The target is an SIS domain-containing protein from Actinomycetes: MKAASADTPALRYDDRLRRRSSAELLRGQLVTAERTNVLAALTSIDTDPAVLAAAVSLVAARRRTVVGVGRSHIHAQLFEHSLRAALGGVTVLGVDLEESVDALTDFGSTDCLVAFSFRRYRGHTISVAEIAARAGASVVAITDAAESPIAEFASSVIVVPTEGGSHLDSPTSITLVGHVLSTLASARAKGARRRLGARELLEEQLLDYTVRPSQGDA

The starting binder is a nanobody (VHH) of 125 residues: DVQLVESGGGLVQPGGSLRLSCAASGRTDGILSIGWFRQAPGKAREFVVAINKNGYTFDAVSLEGRFTISRDNAKNTVYLQINSLRPEDTAVYYCASRDRVGAAIIFEPESYAYWGQGTLVTVSS

Predicted structure:
């Protein structure tokens, strides 16, 4: 056990310098890790046929379900939000048992499941993917490794490296892949331009029905 | 390339048990999953059970948990324990290795790149 240190101005000064150095080192590690992850994700998008195949499966399906748990639920929600601007029949699932049972009850070959599943691989997401695959649905897995358990049930596997200089998985590359995939699916969807136009018209109509307060309202 | 050699087949009585082995050799570092399939005379190959690199297991629901897979990484060997054997389990049992994900899924023979020659299991009545 070390003896208790004397608290002097010189020791306090040195400690502050070390803290600044540690933060600058951490920033450099984080930037390096993000650059590496984003470049790997861009390379995958540019070269892996799975990305285009996933877009085709999404467009070909009659119903699209996006699943994720915890942080992956947030990615699933963003992806679903992006997709539904151009495609109908898009829903999102989290961990709720009744919602999951309702969604899976009629799964079949005209369904596409998109699953976000990363280390520590929540069992719910894997179970939903297995049930969907056994029912004949197309499964698109967005995951951190080809050997992840979800990949075994997927007809399209998009590997997103999330390792880096920190103990928190980076969301940046996952968000990038989701953005590119939803954009590719939207670009391939017949009727997407008409759907976007219909949405724009509805937005204008809702803005035109603003109830204005009387003068003097506070 | 990957070579797979099955062993342990034979004649057993109904209700008995049998343990099959699948020894993998060659470029085994690329194997993602090893699966067992079976083929009864005149029928298509049927998925039985698989184990992936991380030890996660996948089994055919129709086999009611009677088939258990395990792996010995030190020996590059996968085992299939078959319990409560029935005459309808009579088939040639194949070991297969899977080295890619996507396109075909773990239950489908098309997802497996390399196959053993098979070992016959006969369950006499």
């Amino acid at each position: 056990m070390k003896a208790a240190s004397a608290d002097t101005p010189a020791l306090r000064y040195d400690d502050r310098l070390r803290r600044r150095s540690s933060a600058e080192l951490l920033r450099g590690q984080l930037v390096t890790a993000e650059r590496t992850n984003v470049l790997a994700a861009l390379t995958s998008i540019d070269t892996d046929p799975a990305v285009l195949a996933a877009a085709v499966s999404l467009v070909a399906a009659r119903r699209r379900t996006v699943v994720g748990v915890g942080r992956s639920h947030i990615h699933a929600q963003l992806f679903e939000h992006s997709l539904r601007a151009a495609l109908g029949g898009v829903t999102v699932l989290g961990v709720d048992l009744e919602e999951s049972v309702d969604a899976l009850t009629d799964f079949g070959s005209t369904d596409c499941l998109v699953a976000f599943s990363f280390r520590r691989y929540r069992g719910h997401t894997i179970s939903v993917a297995e049930i969907a695959a056994r029912a004949g649905a197309s499964v698109v897995a967005i995951t951190d490794a080809a050997e992840s358990p979800i990949a075994e049930f997927a007809s399209s596997v998009i590997v997103v490296p999330t390792e880096g200089g920190s103990h928190l998985d980076s969301p940046t590359s996952i968000t990038l892949v989701g953005h590119v995939l939803s954009t590719l699916a939207s670009a391939r969807a017949k009727g997407a331009r008409r759907r976007l136009g219909a949405r724009e018209l509805l937005e204008e109509q809702l803005l035109d029905y603003t109830v204005r307060p009387s003068q003097g309202d506070a | 390339d990957v070579q797979l050699v099955e062993s342990g087949g034979g004649l057993v009585q109904p209700g008995g048990s049998l343990r099959l082995s699948c020894a993998a050799s060659g470029r085994t570092d690329g194997i993602l999953s090893i699966g067992w399939f079976r083929q009864a005379p005149g029928k298509a190959r049927e998925f039985v059970v698989a184990i992936n690199k991380n030890g996660y297991t996948f089994d055919a629901v129709s086999l009611e948990g009677r088939f258990t897979i395990s792996r010995d990484n030190a020996k590059n060997t996968v085992y299939l324990q078959i319990n409560s054997l029935r005459p309808e389990d009579t088939a040639v049992y194949y070991c297969a290795s899977r080295d890619r994900v996507g396109a075909a899924i773990i239950f489908e023979p098309e997802s497996y790149a390399y196959w053993g020659q098979g070992t016959l299991v006969t369950v006499s009545s």

The site centres on the target's helical residues A151, E152 and F153 and the following loop residues A154 and S155. Around them lie E147 in a loop, V157 in a strand, and E130, A133 and R134 in another helix. The binder meets this surface mainly with its CDR2 and CDR3 loops. Numbering is sequential along each chain and follows no antibody scheme.

Every structure and binding verdict here comes from computation, and none from measurement. Each trial alters the baseline, the best design so far.

Trial 1. Say we engineer L32Y and I106V into the binder. Is the prediction a gain, a loss or no real change in binding?

Result: A loss. In the baseline, L32 of CDR1 only grazes target E147 and E152, while I106 of CDR3 lies against E152 and F153 and shares a backbone hydrogen bond with E152. The shorter valine may fill that space less well, but the variant cannot be placed reliably, and either substitution could be responsible.

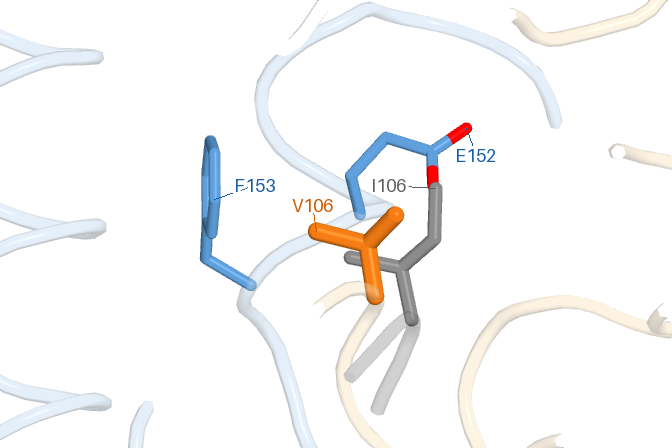
I106V beside target E152 and F153, with the old side chain gray, the new one orange and target residues blue. Dashes in these pictures mark polar contacts in a single prediction; the discussion ignores those that don't recur across predictions.

Trial 2. With A103G and A104G, would the binder be expected to hold the target more firmly?

Result: No, far less firmly. In CDR3, A103 makes a backbone hydrogen bond with target S155, and A104 has no lasting contact. Glycine can make the same bond, so the old contacts do not explain the loss, and no dependable new pose emerges.

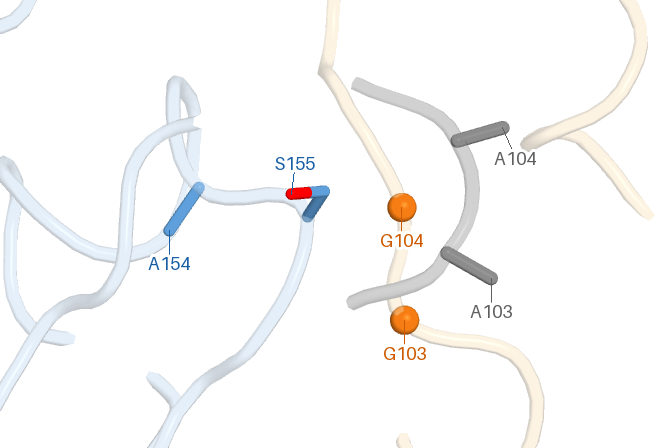
A103G and A104G laid onto the earlier pose, near target A154 and S155.

Trial 3. Does the F58S, G102L variant weaken or strengthen the predicted association?

Result: It weakens it greatly. F58 of CDR2 rests on target E152 and F153, while G102 of CDR3 skims A154, S155 and V157. Serine gives up an aromatic surface and leucine adds bulk close to the target. Either could be why the binder finds no clear position.

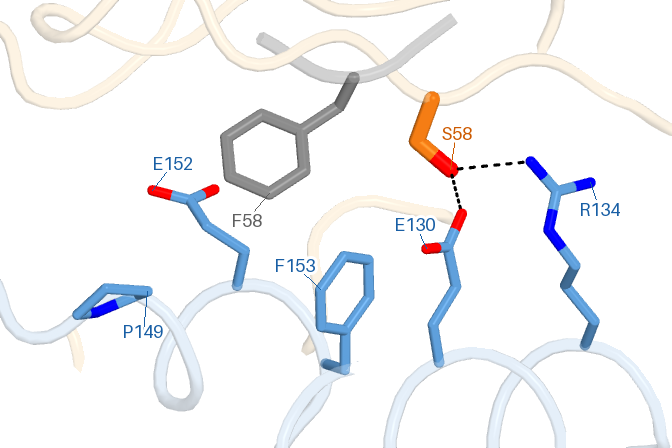
F58S with target E130, R134, P149, E152 and F153.

Trial 4. Is the V101M, F107Q version predicted to be a better binder than the baseline?

Result: No, a much poorer one. In CDR3, V101 sits against target A151 and V157, and F107 against R134 and F153. Longer methionine may fit badly, and polar glutamine lacks a ring to lay against these neighbours, though the new contacts are too uncertain to read.

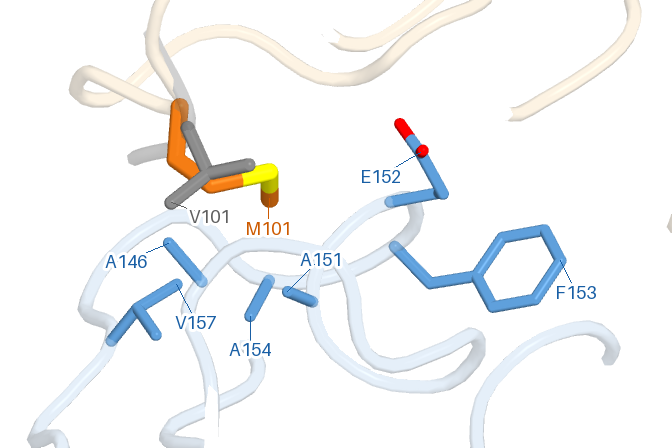
V101M laid onto the earlier pose, among target A146, A151, E152, F153, A154 and V157.

Trial 5. Do F107Y and A113D compromise predicted binding relative to the baseline?

Result: Yes, severely, and no reliable pose remains. A113 of CDR3 makes no steady contact, so suspicion falls on the hydroxyl added to the ring that meets target R134 and F153. Burying a hydroxyl without a partner is costly, but this pair does not isolate that effect.

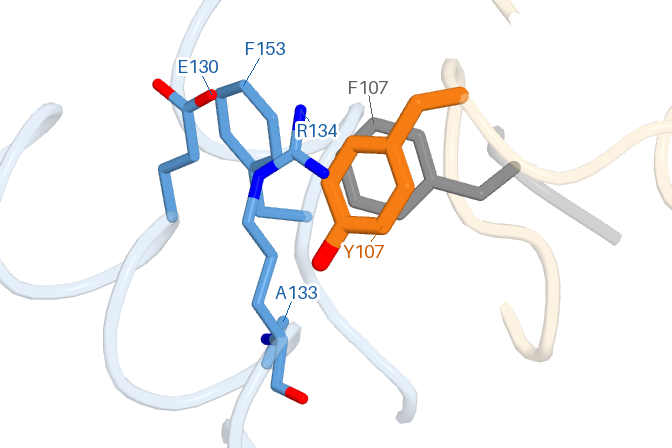
F107Y with target E130, A133, R134 and F153.

Trial 6. If the baseline acquires I105L and F107L, which way does modelled binding move?

Result: Sharply downward. Binder I105 leans on target F153 and A154, and F107 also covers F153. Both positions stay hydrophobic, yet the model no longer settles on a pose, which suggests that shape matters at one or both.

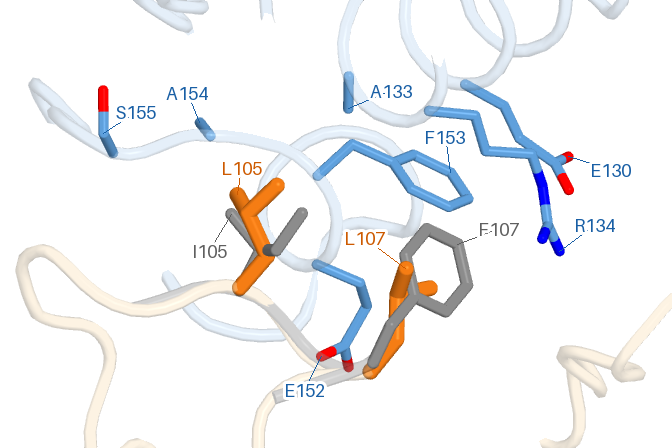
I105L and F107L laid onto the earlier pose, with target residues including R134, F153 and A154.

Trial 7. Say we introduce L32I and A103S. Should we expect a gain, a loss or no real change?

Result: A loss. Binder L32 only brushes target E147 and E152, and A103 bonds to S155 through backbone atoms that serine shares. With no trustworthy pose for the variant, the contacts leave the loss unexplained.

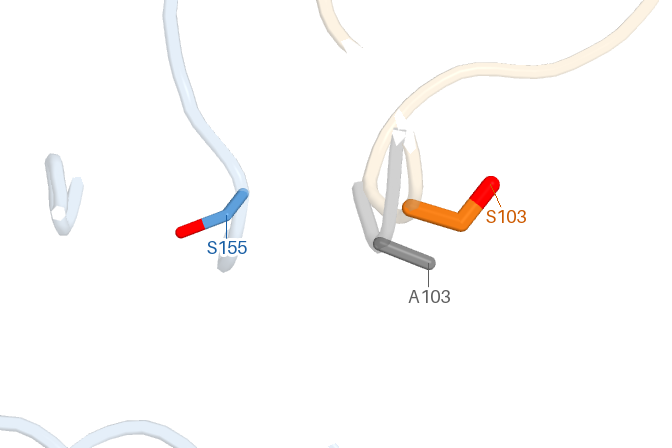
A103S beside target S155.

Trial 8. Given A103G and I105S, would the modelled binder hold on more firmly?

Result: Yes, far more firmly, and both substitutions enter the baseline. G103 keeps the backbone bond to target S155, while the smaller S105 still meets F153 but no longer rests on A154. Elsewhere, binder N52 gains a hydrogen bond to target E152, and F107 reaches A133. Binder N54, Y56 and V101 lose their contacts with target E147, P149 and V157, respectively.

Trimming CDR3 may let the binder settle differently. A103G also appears in the losing pair of trial 2, so its partner evidently matters.

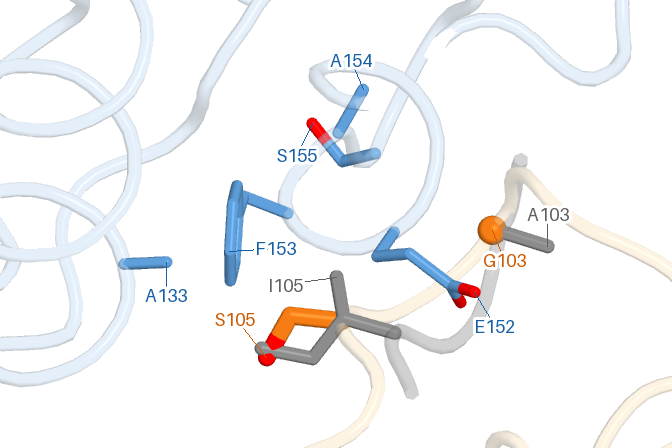
I105S and A103G with target A133, E152, F153, A154 and S155.

Trial 9. Does the V101L, F107R variant weaken or strengthen the computed association?

Result: It weakens it greatly, leaving no convincing pose. Binder V101 now rests on target A151, and F107 lies among E130, A133, R134 and F153. Arginine could in principle pair with E130, but it also removes the ring and brings positive charge near R134. The larger leucine may contribute too.

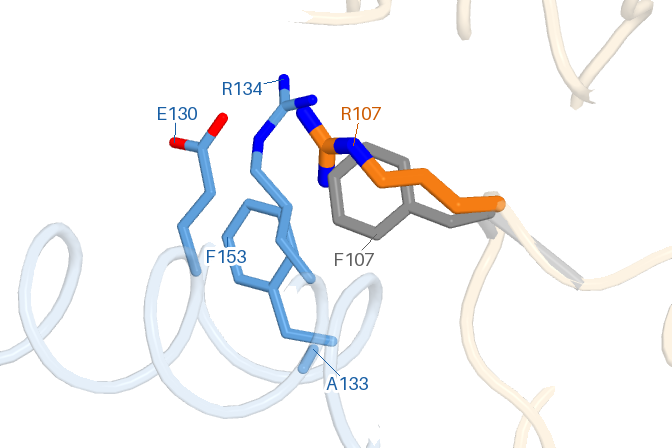
F107R laid onto the earlier pose, among target E130, A133, R134 and F153.

Trial 10. Is the L32Y, A104G version expected to bind better than the baseline?

Result: Yes, much better, and both are carried forward. Where L32 has no steady contact, Y32 lies against target E147 and E152 and hydrogen-bonds to E152. Where A104 only grazes the target loop, G104 forms a backbone bond with A154, perhaps because losing the methyl allows a closer approach. Binder K53 gains a salt bridge to E147 and V101 gains contact with E147 and E152, while G103 gives up its bond to S155.

These substitutions belong to losing pairs in trials 1 and 2, so their value seems to depend on the surrounding sequence.

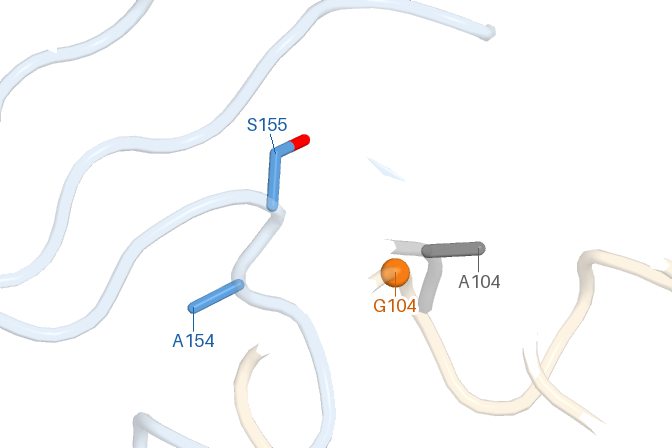
A104G beside target A154 and S155.

Trial 11. Do G102S and G104R compromise modelled binding?

Result: Yes, badly. Binder G102 lightly touches target A151 and the stretch from A154 to V157, and G104 bonds to A154. The variant has no dependable pose. Side chains here may crowd the target or disfavor backbone angles that glycine adopts easily.

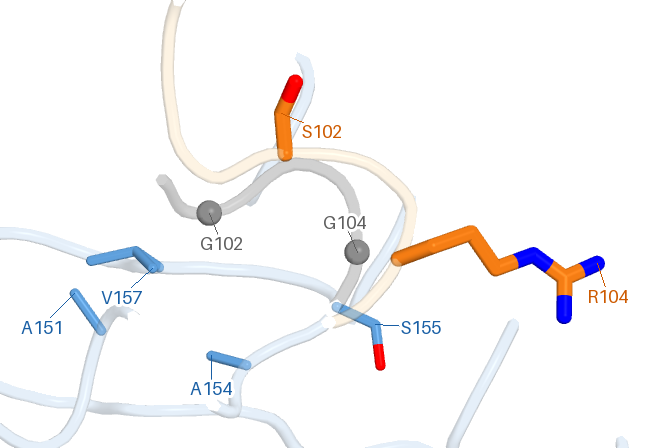
G102S and G104R with target A151, A154, S155 and V157.

Trial 12. If the baseline takes on G102D and G104A, where does predicted binding go?

Result: Far downward. D102 merely brushes target S155, and A104 lacks the backbone bond to A154. Binder V101 also loses its hold on target E147, A151 and E152. This part of CDR3 appears to be displaced, whether by the aspartate, the restored methyl or both.

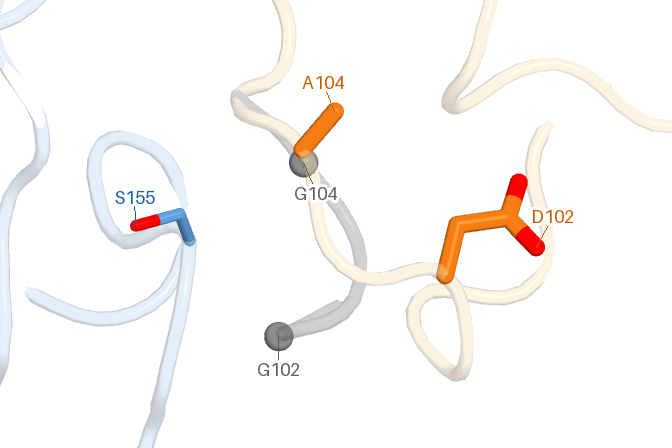
G102D and G104A near target S155, with the old binder laid onto the new pose.

Trial 13. Say we build in R98K and G102V. Is the computed effect a gain, a loss or no real change?

Result: A loss. R98 of CDR3 forms a salt bridge with target E152, whereas K98 makes no steady contact despite its like charge. V102 does nestle against target A146 and V157, and binder S105 and E108 gain hydrogen bonds to A154 and S155. However, Y32's packing and K53's salt bridge at target E147 disappear, as does G104's bond to A154. The new contacts apparently do not repay those lost.

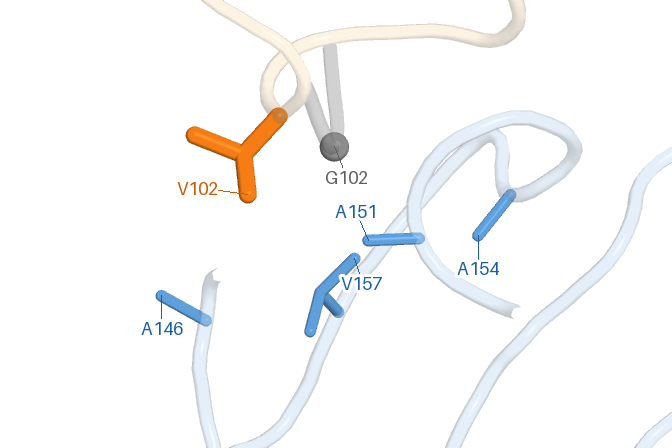
G102V with target A146, A151, A154 and V157.

Trial 14. With G102Q and G104T, would the predicted grip be firmer?

Result: No, far less firm, and the binder cannot be placed with confidence. Glutamine adds length where G102 skims the target, and branched threonine may restrict the backbone that bonds to target A154. Again the two glycines change together, so their shares cannot be separated.

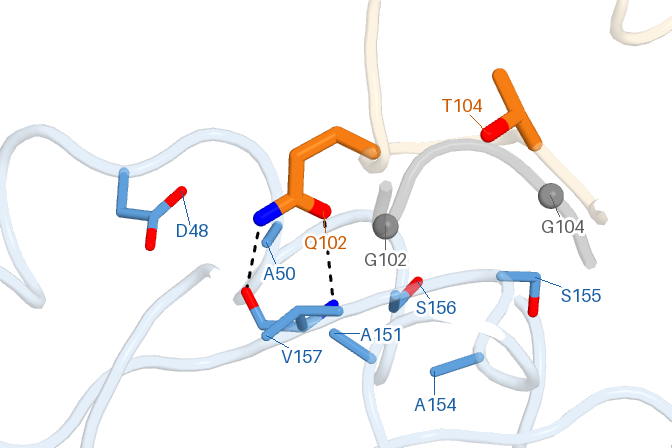
G102Q and G104T with target residues including A151, A154, S155, S156 and V157.

Trial 15. Do G103R and A113D compromise expected binding?

Result: No, they improve it, and both are kept. R103, like the glycine it replaces, only grazes target A154 and S155, and position 113 still has no steady contact. The gains lie elsewhere: binder S33 hydrogen-bonds to target E152, and G102 forms a backbone bond with A151. An indirect effect on loop shape is plausible, but neither substitution can be credited alone.

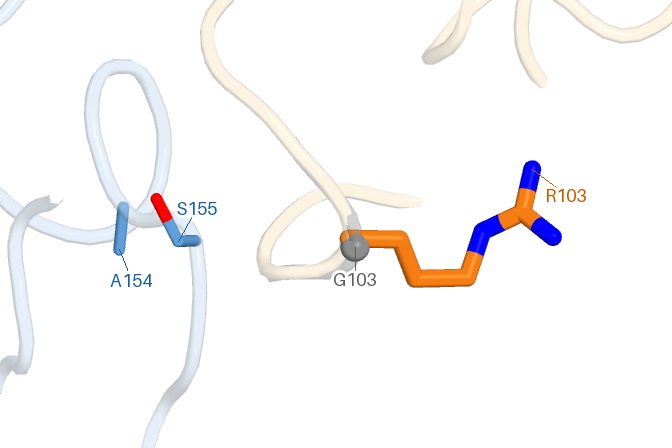
G103R beside target A154 and S155.

The best design carries L32Y, A103R, A104G, I105S and A113D. Its interface is confidently modelled, and it is predicted to bind far better than the start.

Final sequence: DVQLVESGGGLVQPGGSLRLSCAASGRTDGIYSIGWFRQAPGKAREFVVAINKNGYTFDAVSLEGRFTISRDNAKNTVYLQINSLRPEDTAVYYCASRDRVGRGSIFEPESYDYWGQGTLVTVSS

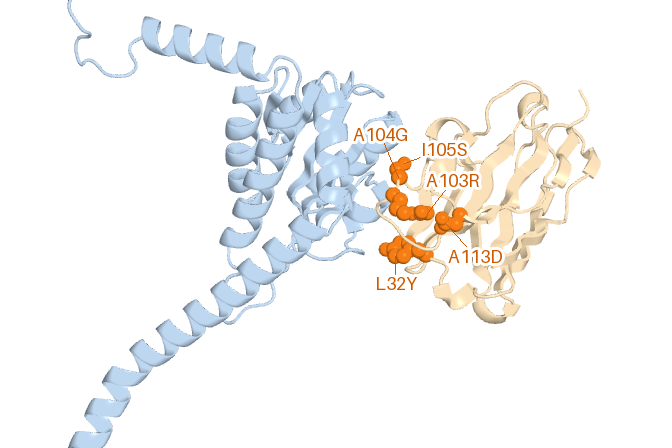
The whole final complex, with the target pale blue, the binder pale orange and the side chains that differ from the start as orange spheres.

The predictions favor a binder that surrounds target E152 with polar partners and covers F153 with well-fitted side chains. Binder R98 supplies the salt bridge to E152, supported by hydrogen bonds from S33 and N52. Aromatic F58 and F107, branched I106 and small S105 cover F153, with F107 also reaching the helix that carries R134. At target E147, the favored arrangement is an aromatic ring at binder position 32, a positive charge at 53 and a compact valine at 101.

Along target A151 to A154, the predictions favor backbone hydrogen bonds from binder G102, G104 and I106, while position 103 has room for arginine. They argue against replacing the two glycines or exchanging F58, R98, V101, I106 or F107, even for similar residues. Each of these warnings rests on paired substitutions, and the evidence recurs most for F107 and the glycines.